# An antibody Fv against a Bacteroidales acyl carrier protein

We began with an antibody Fv that sat against a largely helical surface of its target, an acyl carrier protein from Bacteroidales. No experimental measurements were involved: the structures and the effects on binding were all computed predictions.

Target sequence: MTREDIIAKVNSLLAEEFEIEESEFAPDANLKDTLQLDSINLVDLIALVQFNYKVTIPVEDLKKIQTFDNLYDYIFEHQAA

Starting design: VH: EVQLQQSGAELVKPGSSVKISCKTSGDTFTDYTMNWVKQSHGKSLEWIGNIDGKNGVTRYNQKFKGKATLTVDKSSSTAYIQLNSLTSEDSAVYYCARHPRRLLARLLNPDNYWGQGTTLTVSS VL: DIVMTQSPASLSASVGDTVTITCRASEFIGATLTWYQQKQGGSPQLLVYAADRLADAVPSRFSGSGSGTQFSLKINRLQPEDFGTYYCQHISSKSSAFGGGTKLEIK

Predicted starting complex, target first:
């Protein structure tokens, strides 16, 4: 998938799961603040990515994923060849 | 055990309306969407629409807008489909089926229950 | 609107055969694909959810695979009780789409 395809589909999945409007998803916005995540439902985000993109996010990489752009880049860079 | 029990078969005249019920027993109604599906004899399944058991929001297949109206009664855990201005093309088996309302819940759980179906015959 | 294209429309096979049914989505759906079996006179019964997860009490000779836009249901060592019609479905909170179905007849 291209990065543009990833953005469109990730935003759709997140909006559906967390019941937040896609218009609130600015690329540089903080994921946890925008999606109203806590430590319990952060696991839900990771599971959605793993189920739909087959991308595993190890604990050590969570710190690198703070904004929506960070998430899109992570998925794009780790999607299967 | 969760069961979806639909109302009985209907034989009706063209131009009339019918209301089919789907009662859920054994579980929480508000965590699910109730979906309605049409199957004409010898044909595939067609999605009609769904209704959110928590907030009552409806979504319709464009083909069925104006034909079908979906409602719920939370106090009785019952969903309804009303079909209007019936023609012979509306003769089919109608199913209710529930799915978890959250995307992740649908991916993690096999919770996918169907009613037994309601046969509607529209005869002139 | 998402369109599910299912093939073949019908299939004849012998007991003991292995068969594969395919389903293609018109756009990316990730893992949000479900497989059903419908026997004559009955409602659809869940076989596979989340593309590749087998529902409870479904025999291990059934398996689902695929993600994204391409999906398959495989039935190994076909049994007499496996005849019927098979459907794929994509489900979201806002809409749903079924494949056209595959009628499996056992010789």
């Amino acid at each position: 998938m291209t990065r543009e395809d990833i953005i469109a589909k990730v935003n759709s999945l997140l909006a559906e799961e967390f019941e937040i409007e896609e218009s609130e998803f600015a690329p540089d916005a903080n994921l946890k603040d925008t999606l109203q995540l806590d430590s319990i439902n952060l696991v839900d985000l990771i599971a959605l990515v793993q189920f739909n993109y087959k991308v595993t996010i190890p604990v050590e990489d969570l710190k690198k994923i703070q904004t929506f752009d960070n998430l899109y880049d992570y998925i794009f860079e780790h999607q299967a060849a | 055990e969760v069961q979806l029990q639909q109302s009985g078969a209907e034989l009706v005249k063209p131009g009339s309306s019918v209301k089919i019920s789907c009662k859920t027993s054994g579980d929480t109604f508000t965590d699910y969407t109730m979906n309605w599906v049409k199957q004409s004899h010898g044909k595939s399944l067609e999605w009609i629409g769904n209704i959110d058991g928590k907030n009552g929001v409806t979504r319709y297949n464009q083909k069925f807008k104006g034909k079908a109206t979906l409602t719920v009664d939370k106090s009785s855990s019952t969903a309804y489909i009303q079909l209007n201005s019936l023609t012979s093309e509306d003769s089919a088996v109608y199913y209710c089926a529930r799915h978890p309302r959250r995307l992740l819940a649908r991916l993690l759980n096999p919770d996918n229950y169907w009613g037994q179906g309601t046969t509607l015959t529209v005869s002139s | 609107d998402i369109v599910m294209t299912q093939s073949p429309a019908s299939l004849s096979a012998s007991v003991g055969d292995t068969v594969t049914i395919t389903c293609r989505a018109s756009e990316f759906i990730g893992a949000t694909l479900t497989w059903y079996q419908q026997k004559q006179g009955g409602s659809p019964q869940l076989l596979v959810y989340a593309a590749d997860r087998l529902a409870d009490a479904v025999p291990s000779r059934f398996s689902g695979s695929g993600s994204g836009t391409q999906f398959s249901l495989k039935i190994n060592r076909l049994q007499p009780e496996d005849f019927g019609t098979y459907y794929c479905q994509h489900i979201s909170s806002k809409s749903s789409a079924f494949g056209g179905g595959t009628k499996l007849e056992i010789k």

Residues were numbered sequentially along each chain, rather than by an antibody convention. Heavy CDR-H3 supplied much of the interface. Heavy R101, R102 and R106 formed salt bridges with target E19, E17 and E16, respectively, while heavy L103, L104, L107 and L108 covered a hydrophobic patch around target L13, L48 and F51. Alongside them, light E27 paired with target K9, light F28 lay against target M1, K9 and Y53, and light S93 hydrogen-bonded to target E16.

Variant 1. Heavy H99S + light F28H sharply decreased predicted affinity relative to the starting design, our first running best. Heavy H99 had made no steady target contact, whereas light F28, in CDR-L1, had rested on target M1, K9 and Y53. The variant could not be placed reliably, and the effects of the two substitutions could not be separated.

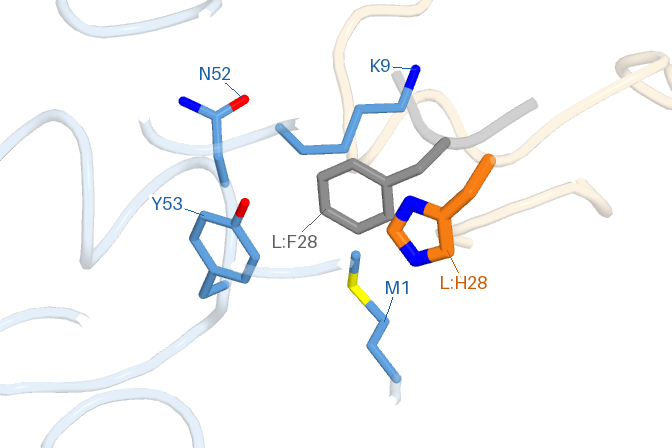
Light F28H is laid onto the earlier design's pose near target M1, K9, N52 and Y53, with the old side chain gray, the new one orange and target residues blue. In every panel, a dashed line is a polar contact in that particular model; the text follows the consensus of the predictions, so the two can differ.

Variant 2. Light G30S + light D52Q was expected to reduce affinity greatly. The original residues, in CDR-L1 and CDR-L2, had only grazed target N52 and K54, respectively. No dependable pose emerged, and such faint contacts did not explain so large a loss.

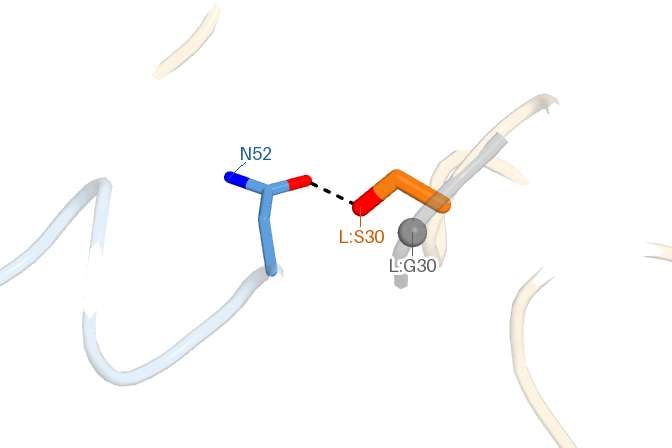
Light G30S is shown beside target N52.

Variant 3. With heavy R102S + heavy L103S, predicted affinity decreased. The arginine had engaged both the charge and the backbone of target E17, and the leucine had nestled against target L13, E16 and L48. The new pose was uncertain, but serine, being short and uncharged, probably replaced neither the salt bridge nor the hydrophobic packing.

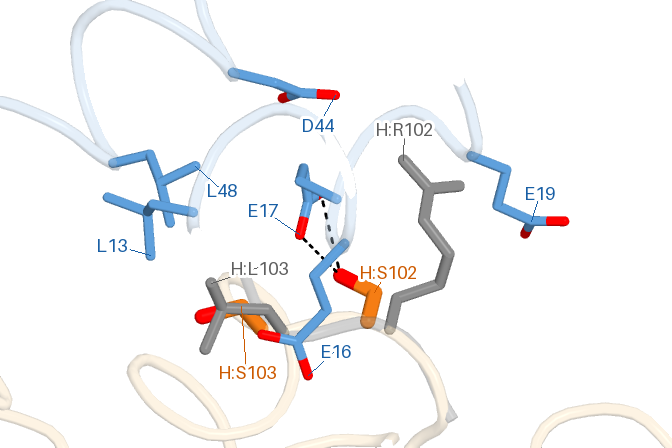
Heavy R102S + heavy L103S is shown with target L13, E16, E17, E19, D44 and L48.

Variant 4. Light F28Y + light A50M brought a large decrease in predicted affinity. One substitution added a hydroxyl to the ring beside target M1, K9 and Y53, and the other lengthened a small CDR-L2 side chain touching target F51. Crowding at either site was plausible, though there was no trustworthy pose in which to check it.

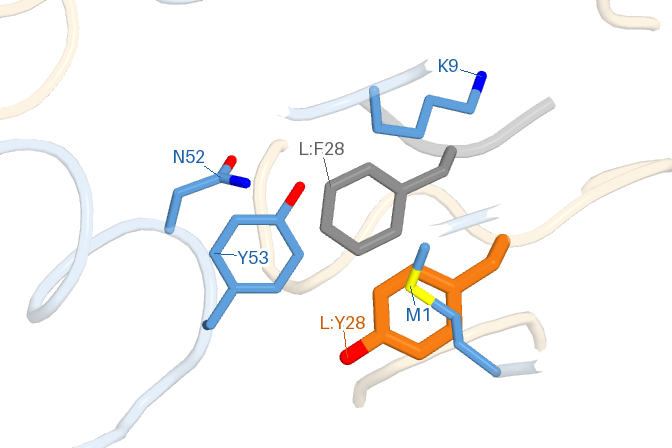
Light F28Y appears among target M1, K9, N52 and Y53.

Variant 5. For heavy L104H + light E27D, predicted affinity fell steeply. Heavy L104 had fitted against target D44, A47, L48 and F51, a mostly nonpolar site that may have suited histidine poorly. Aspartate kept the charge of light E27 but had less reach toward target K9. Either could have mattered, and the variant's placement remained unresolved.

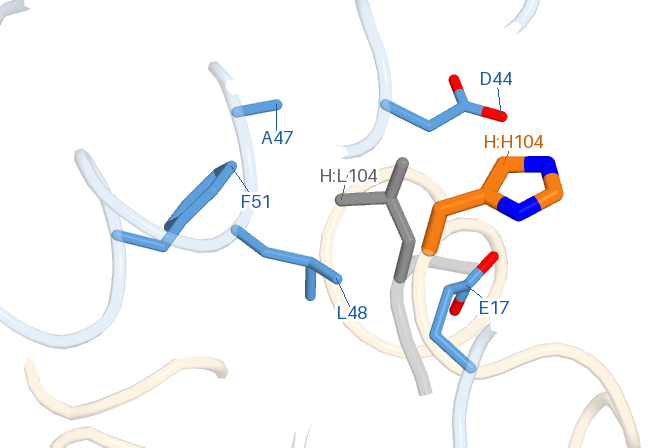
Heavy L104H is overlaid on the earlier design's pose with target E17, D44, A47, L48 and F51.

Variant 6. Light R53L, on its own, was expected to reduce affinity. Arginine and leucine both leaned on target F51 from CDR-L2, so the contacts left the decrease unexplained. Notice that a more hydrophobic residue beside an aromatic ring was no guarantee of a gain.

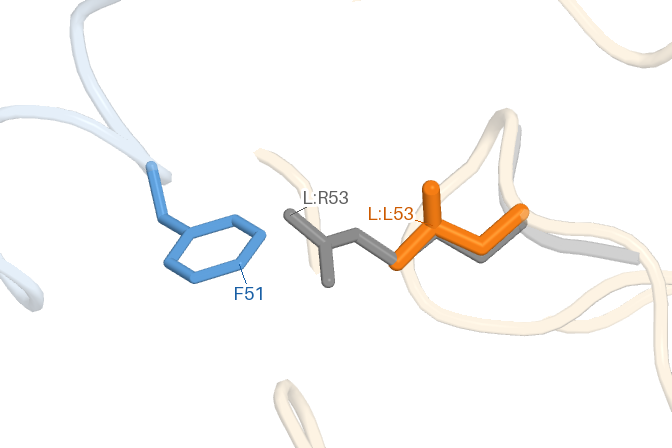
Light R53L is shown next to target F51.

Variant 7. Heavy L103K + light T32I decreased predicted affinity substantially. Light T32 had merely brushed target N52, but heavy L103 had lain against target L13, E16 and L48. Without a reliable pose, we could only infer that putting a charge beside those target leucines might have cost more than the nearby glutamates repaid.

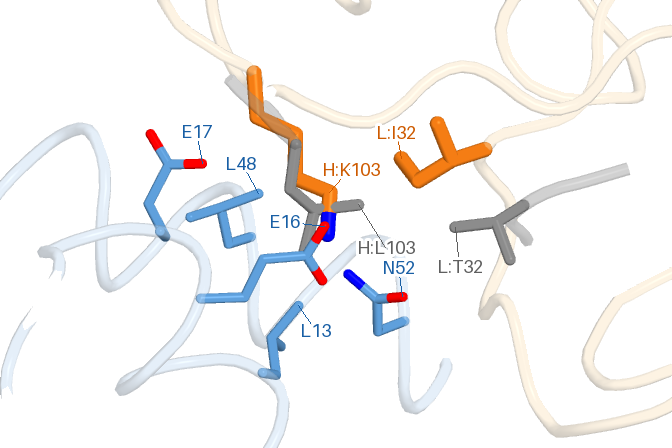
Heavy L103K + light T32I is drawn with target L13, E16, E17, L48 and N52.

Variant 8. Heavy L104P + light A31S was expected to reduce affinity severely. Both original residues had made hydrogen bonds through their backbones, heavy L104 to target E17 and light A31 to target N52. Proline lacks an amide hydrogen and restricts the backbone, so it may have disturbed both bonding and packing in CDR-H3. The pose was unsettled, however, and the serine could also have contributed.

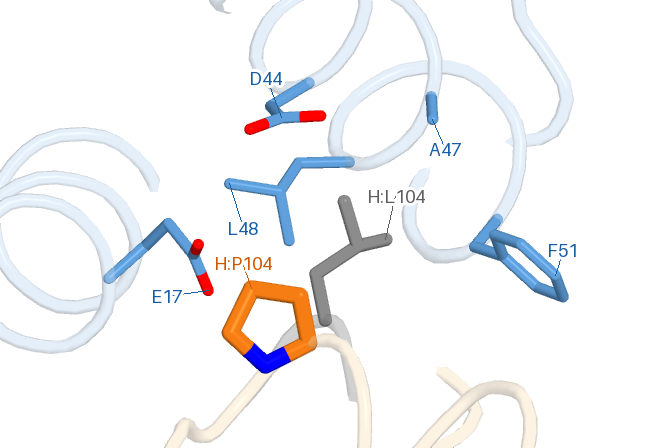
Heavy L104P is superimposed on the earlier design's pose beside target E17, D44, A47, L48 and F51.

Variant 9. After heavy L107R alone, predicted affinity dropped sharply. The leucine had helped cover target F51, and the arginine variant found no convincing placement. The likely reading was that this part of the patch preferred an uncharged, hydrophobic partner.

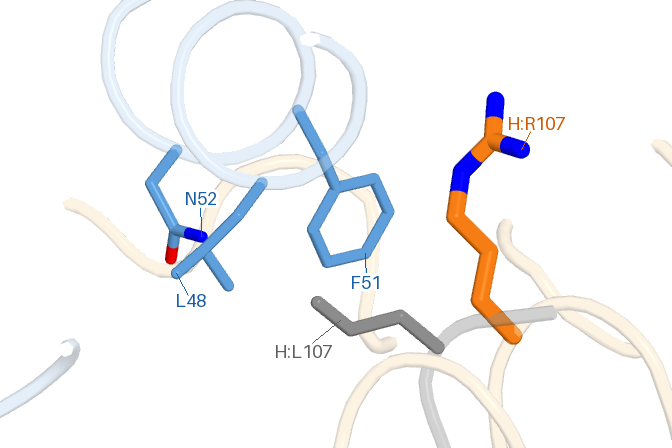
Heavy L107R appears with target L48, F51 and N52.

Variant 10. Light A31N decreased predicted affinity, leaving the starting design still the running best. The alanine's backbone had hydrogen-bonded to target N52. A larger, polar side chain perhaps hindered that close approach, although the new pose was too uncertain to tell.

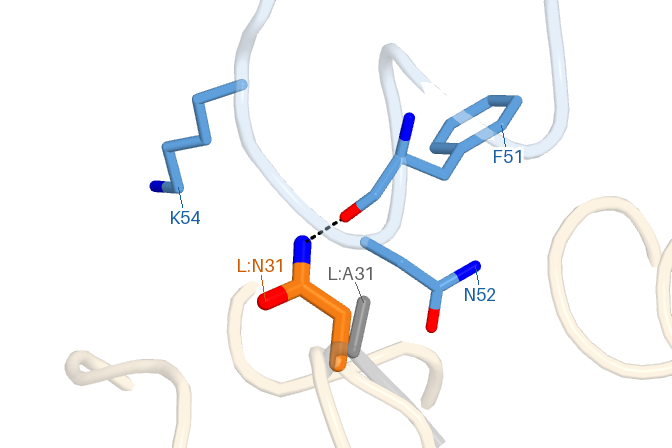
Light A31N is shown near target F51, N52 and K54.

Variant 11. Heavy L107M + light S92R increased predicted affinity and became the running best. Methionine kept the contact with target F51 and extended it to target N52, offering length without the charge that arginine had brought there. In CDR-L3, light S92 had scarcely reached target E16. Light R92 lay along that glutamate, formed a salt bridge with it, and hydrogen-bonded to the side chain and backbone of target S12. Both substitutions added contacts, so neither could claim the gain alone.

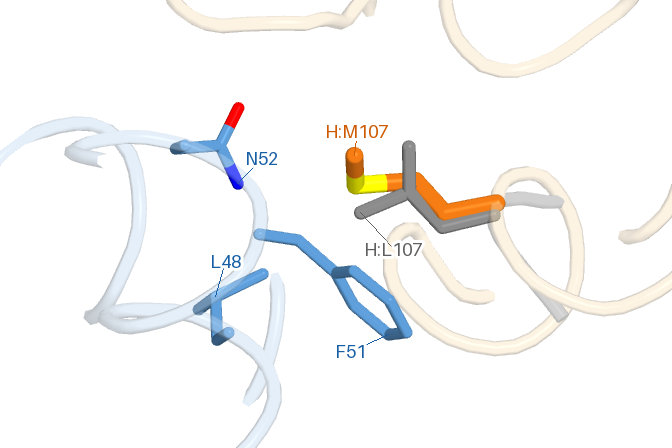
Heavy L107M appears with target L48, F51 and N52.

Variant 12. Heavy P100Y + light F28H was expected to enhance affinity, and both substitutions were carried forward. Neither proline nor tyrosine at heavy 100 touched the target steadily. Light H28 stayed against target M1 and Y53 but gave up target K9, and a salt bridge that the running best had made between light D52 and target K54 disappeared. The contacts therefore did not explain the gain. Recall that light F28H had also appeared in variant 1: its companion substitution or the changed background presumably made the difference.

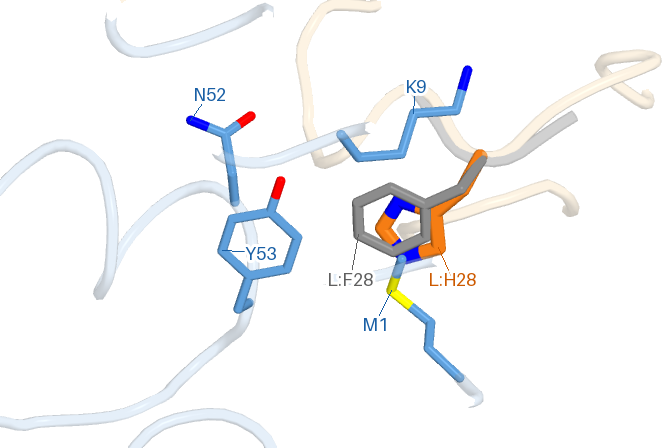
Light F28H is drawn among target M1, K9, N52 and Y53.

Variant 13. With light S93N, predicted affinity increased, giving a new running best. Just before this substitution, the serine had packing and a backbone hydrogen bond to target E16, but lacked the side-chain hydrogen bond seen at the start. Asparagine restored that bond, perhaps because its amide reached the carboxylate more easily. Elsewhere, heavy R102 gained a salt bridge with target D44, so some of the benefit may have been indirect.

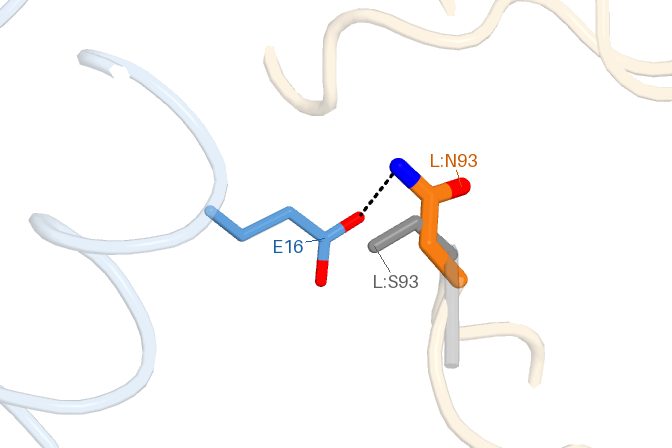
Light S93N is shown beside target E16.

Variant 14. Light G30L + light R53H greatly decreased predicted affinity and was set aside. Where glycine had only skimmed target N52, leucine pressed against target M1, K9, L13, N52 and Y53. Light H53 made fuller contact with target F51, and the backbone of light H28 gained a hydrogen bond to target K9. But heavy L104 lost target F51, light H28 lost target Y53, and light A31 lost its bond to target N52. The new contacts seemed to have displaced more valuable ones.

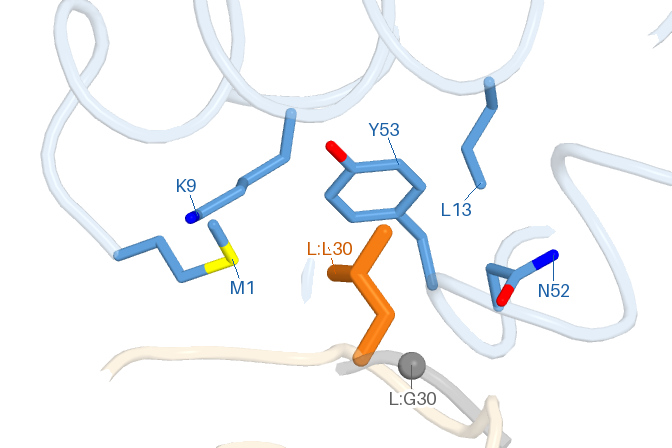
Light G30L appears with target M1, K9, L13, N52 and Y53.

Variant 15. Light D52S + light R92S was expected to reduce affinity markedly, so the running best stood. Light 52 had no lasting target contact before or after. Returning light 92 to serine removed the hydrogen bonds to target S12 and the salt bridge with target E16, while light E27 gained packing against target K9. Losing the arginine was the likelier cause, though it was not tested alone.

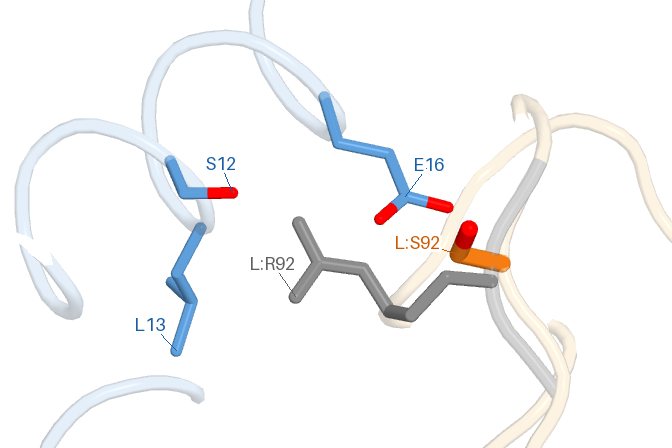
Light R92S is shown with target S12, L13 and E16.

Variant 16. Heavy R101G + light H28A produced a large decrease in predicted affinity and was not kept. Glycine removed the side chain that had paired with target E19, and alanine removed the ring that had rested on target M1 and Y53. No secure pose was found, and either loss could have been responsible.

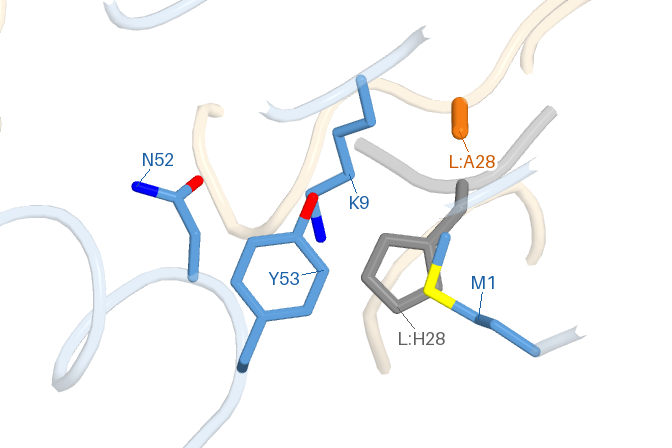
Light H28A is drawn near target M1, K9, N52 and Y53.

The best design overall was variant 13, carrying heavy P100Y + heavy L107M + light F28H + light S92R + light S93N. Its predicted affinity was far above that of the starting design, and its interface was modelled with confidence.

Final design: VH: EVQLQQSGAELVKPGSSVKISCKTSGDTFTDYTMNWVKQSHGKSLEWIGNIDGKNGVTRYNQKFKGKATLTVDKSSSTAYIQLNSLTSEDSAVYYCARHYRRLLARMLNPDNYWGQGTTLTVSS VL: DIVMTQSPASLSASVGDTVTITCRASEHIGATLTWYQQKQGGSPQLLVYAADRLADAVPSRFSGSGSGTQFSLKINRLQPEDFGTYYCQHIRNKSSAFGGGTKLEIK

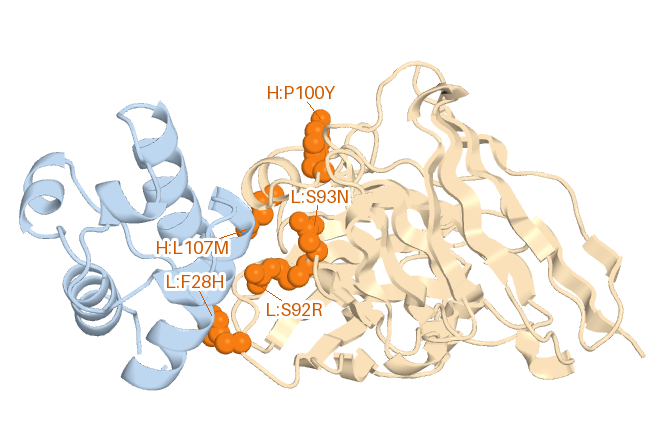
The whole final complex is shown with the target pale blue, the binder pale orange and the side chains that differ from the start as orange spheres.

So what did this target want from a binder? The predictions favored a hydrophobic stretch of CDR-H3 over target L13, A47, L48 and F51, with leucines at heavy 103, 104 and 108 and an uncharged residue such as methionine at heavy 107. Beside it, they favored arginines at heavy 101, 102 and 106 and light 92, facing target E16, E17, E19 and D44. Asparagine at light 93, hydrogen-bonded to target E16, was the only gain traced to a single substitution. In CDR-L1, the favored design kept glutamate at light 27 for target K9, a ring at light 28 for target M1 and Y53, and small residues at light 30 and 31 near target N52.

The predictions disfavored arginine at heavy 107, asparagine at light 31 and leucine at light 53, each tested alone. Paired substitutions argued, less directly, against polar residues or proline in the leucine stretch, against removing the arginines that formed salt bridges, and against added bulk that won contacts at the edge while loosening established ones.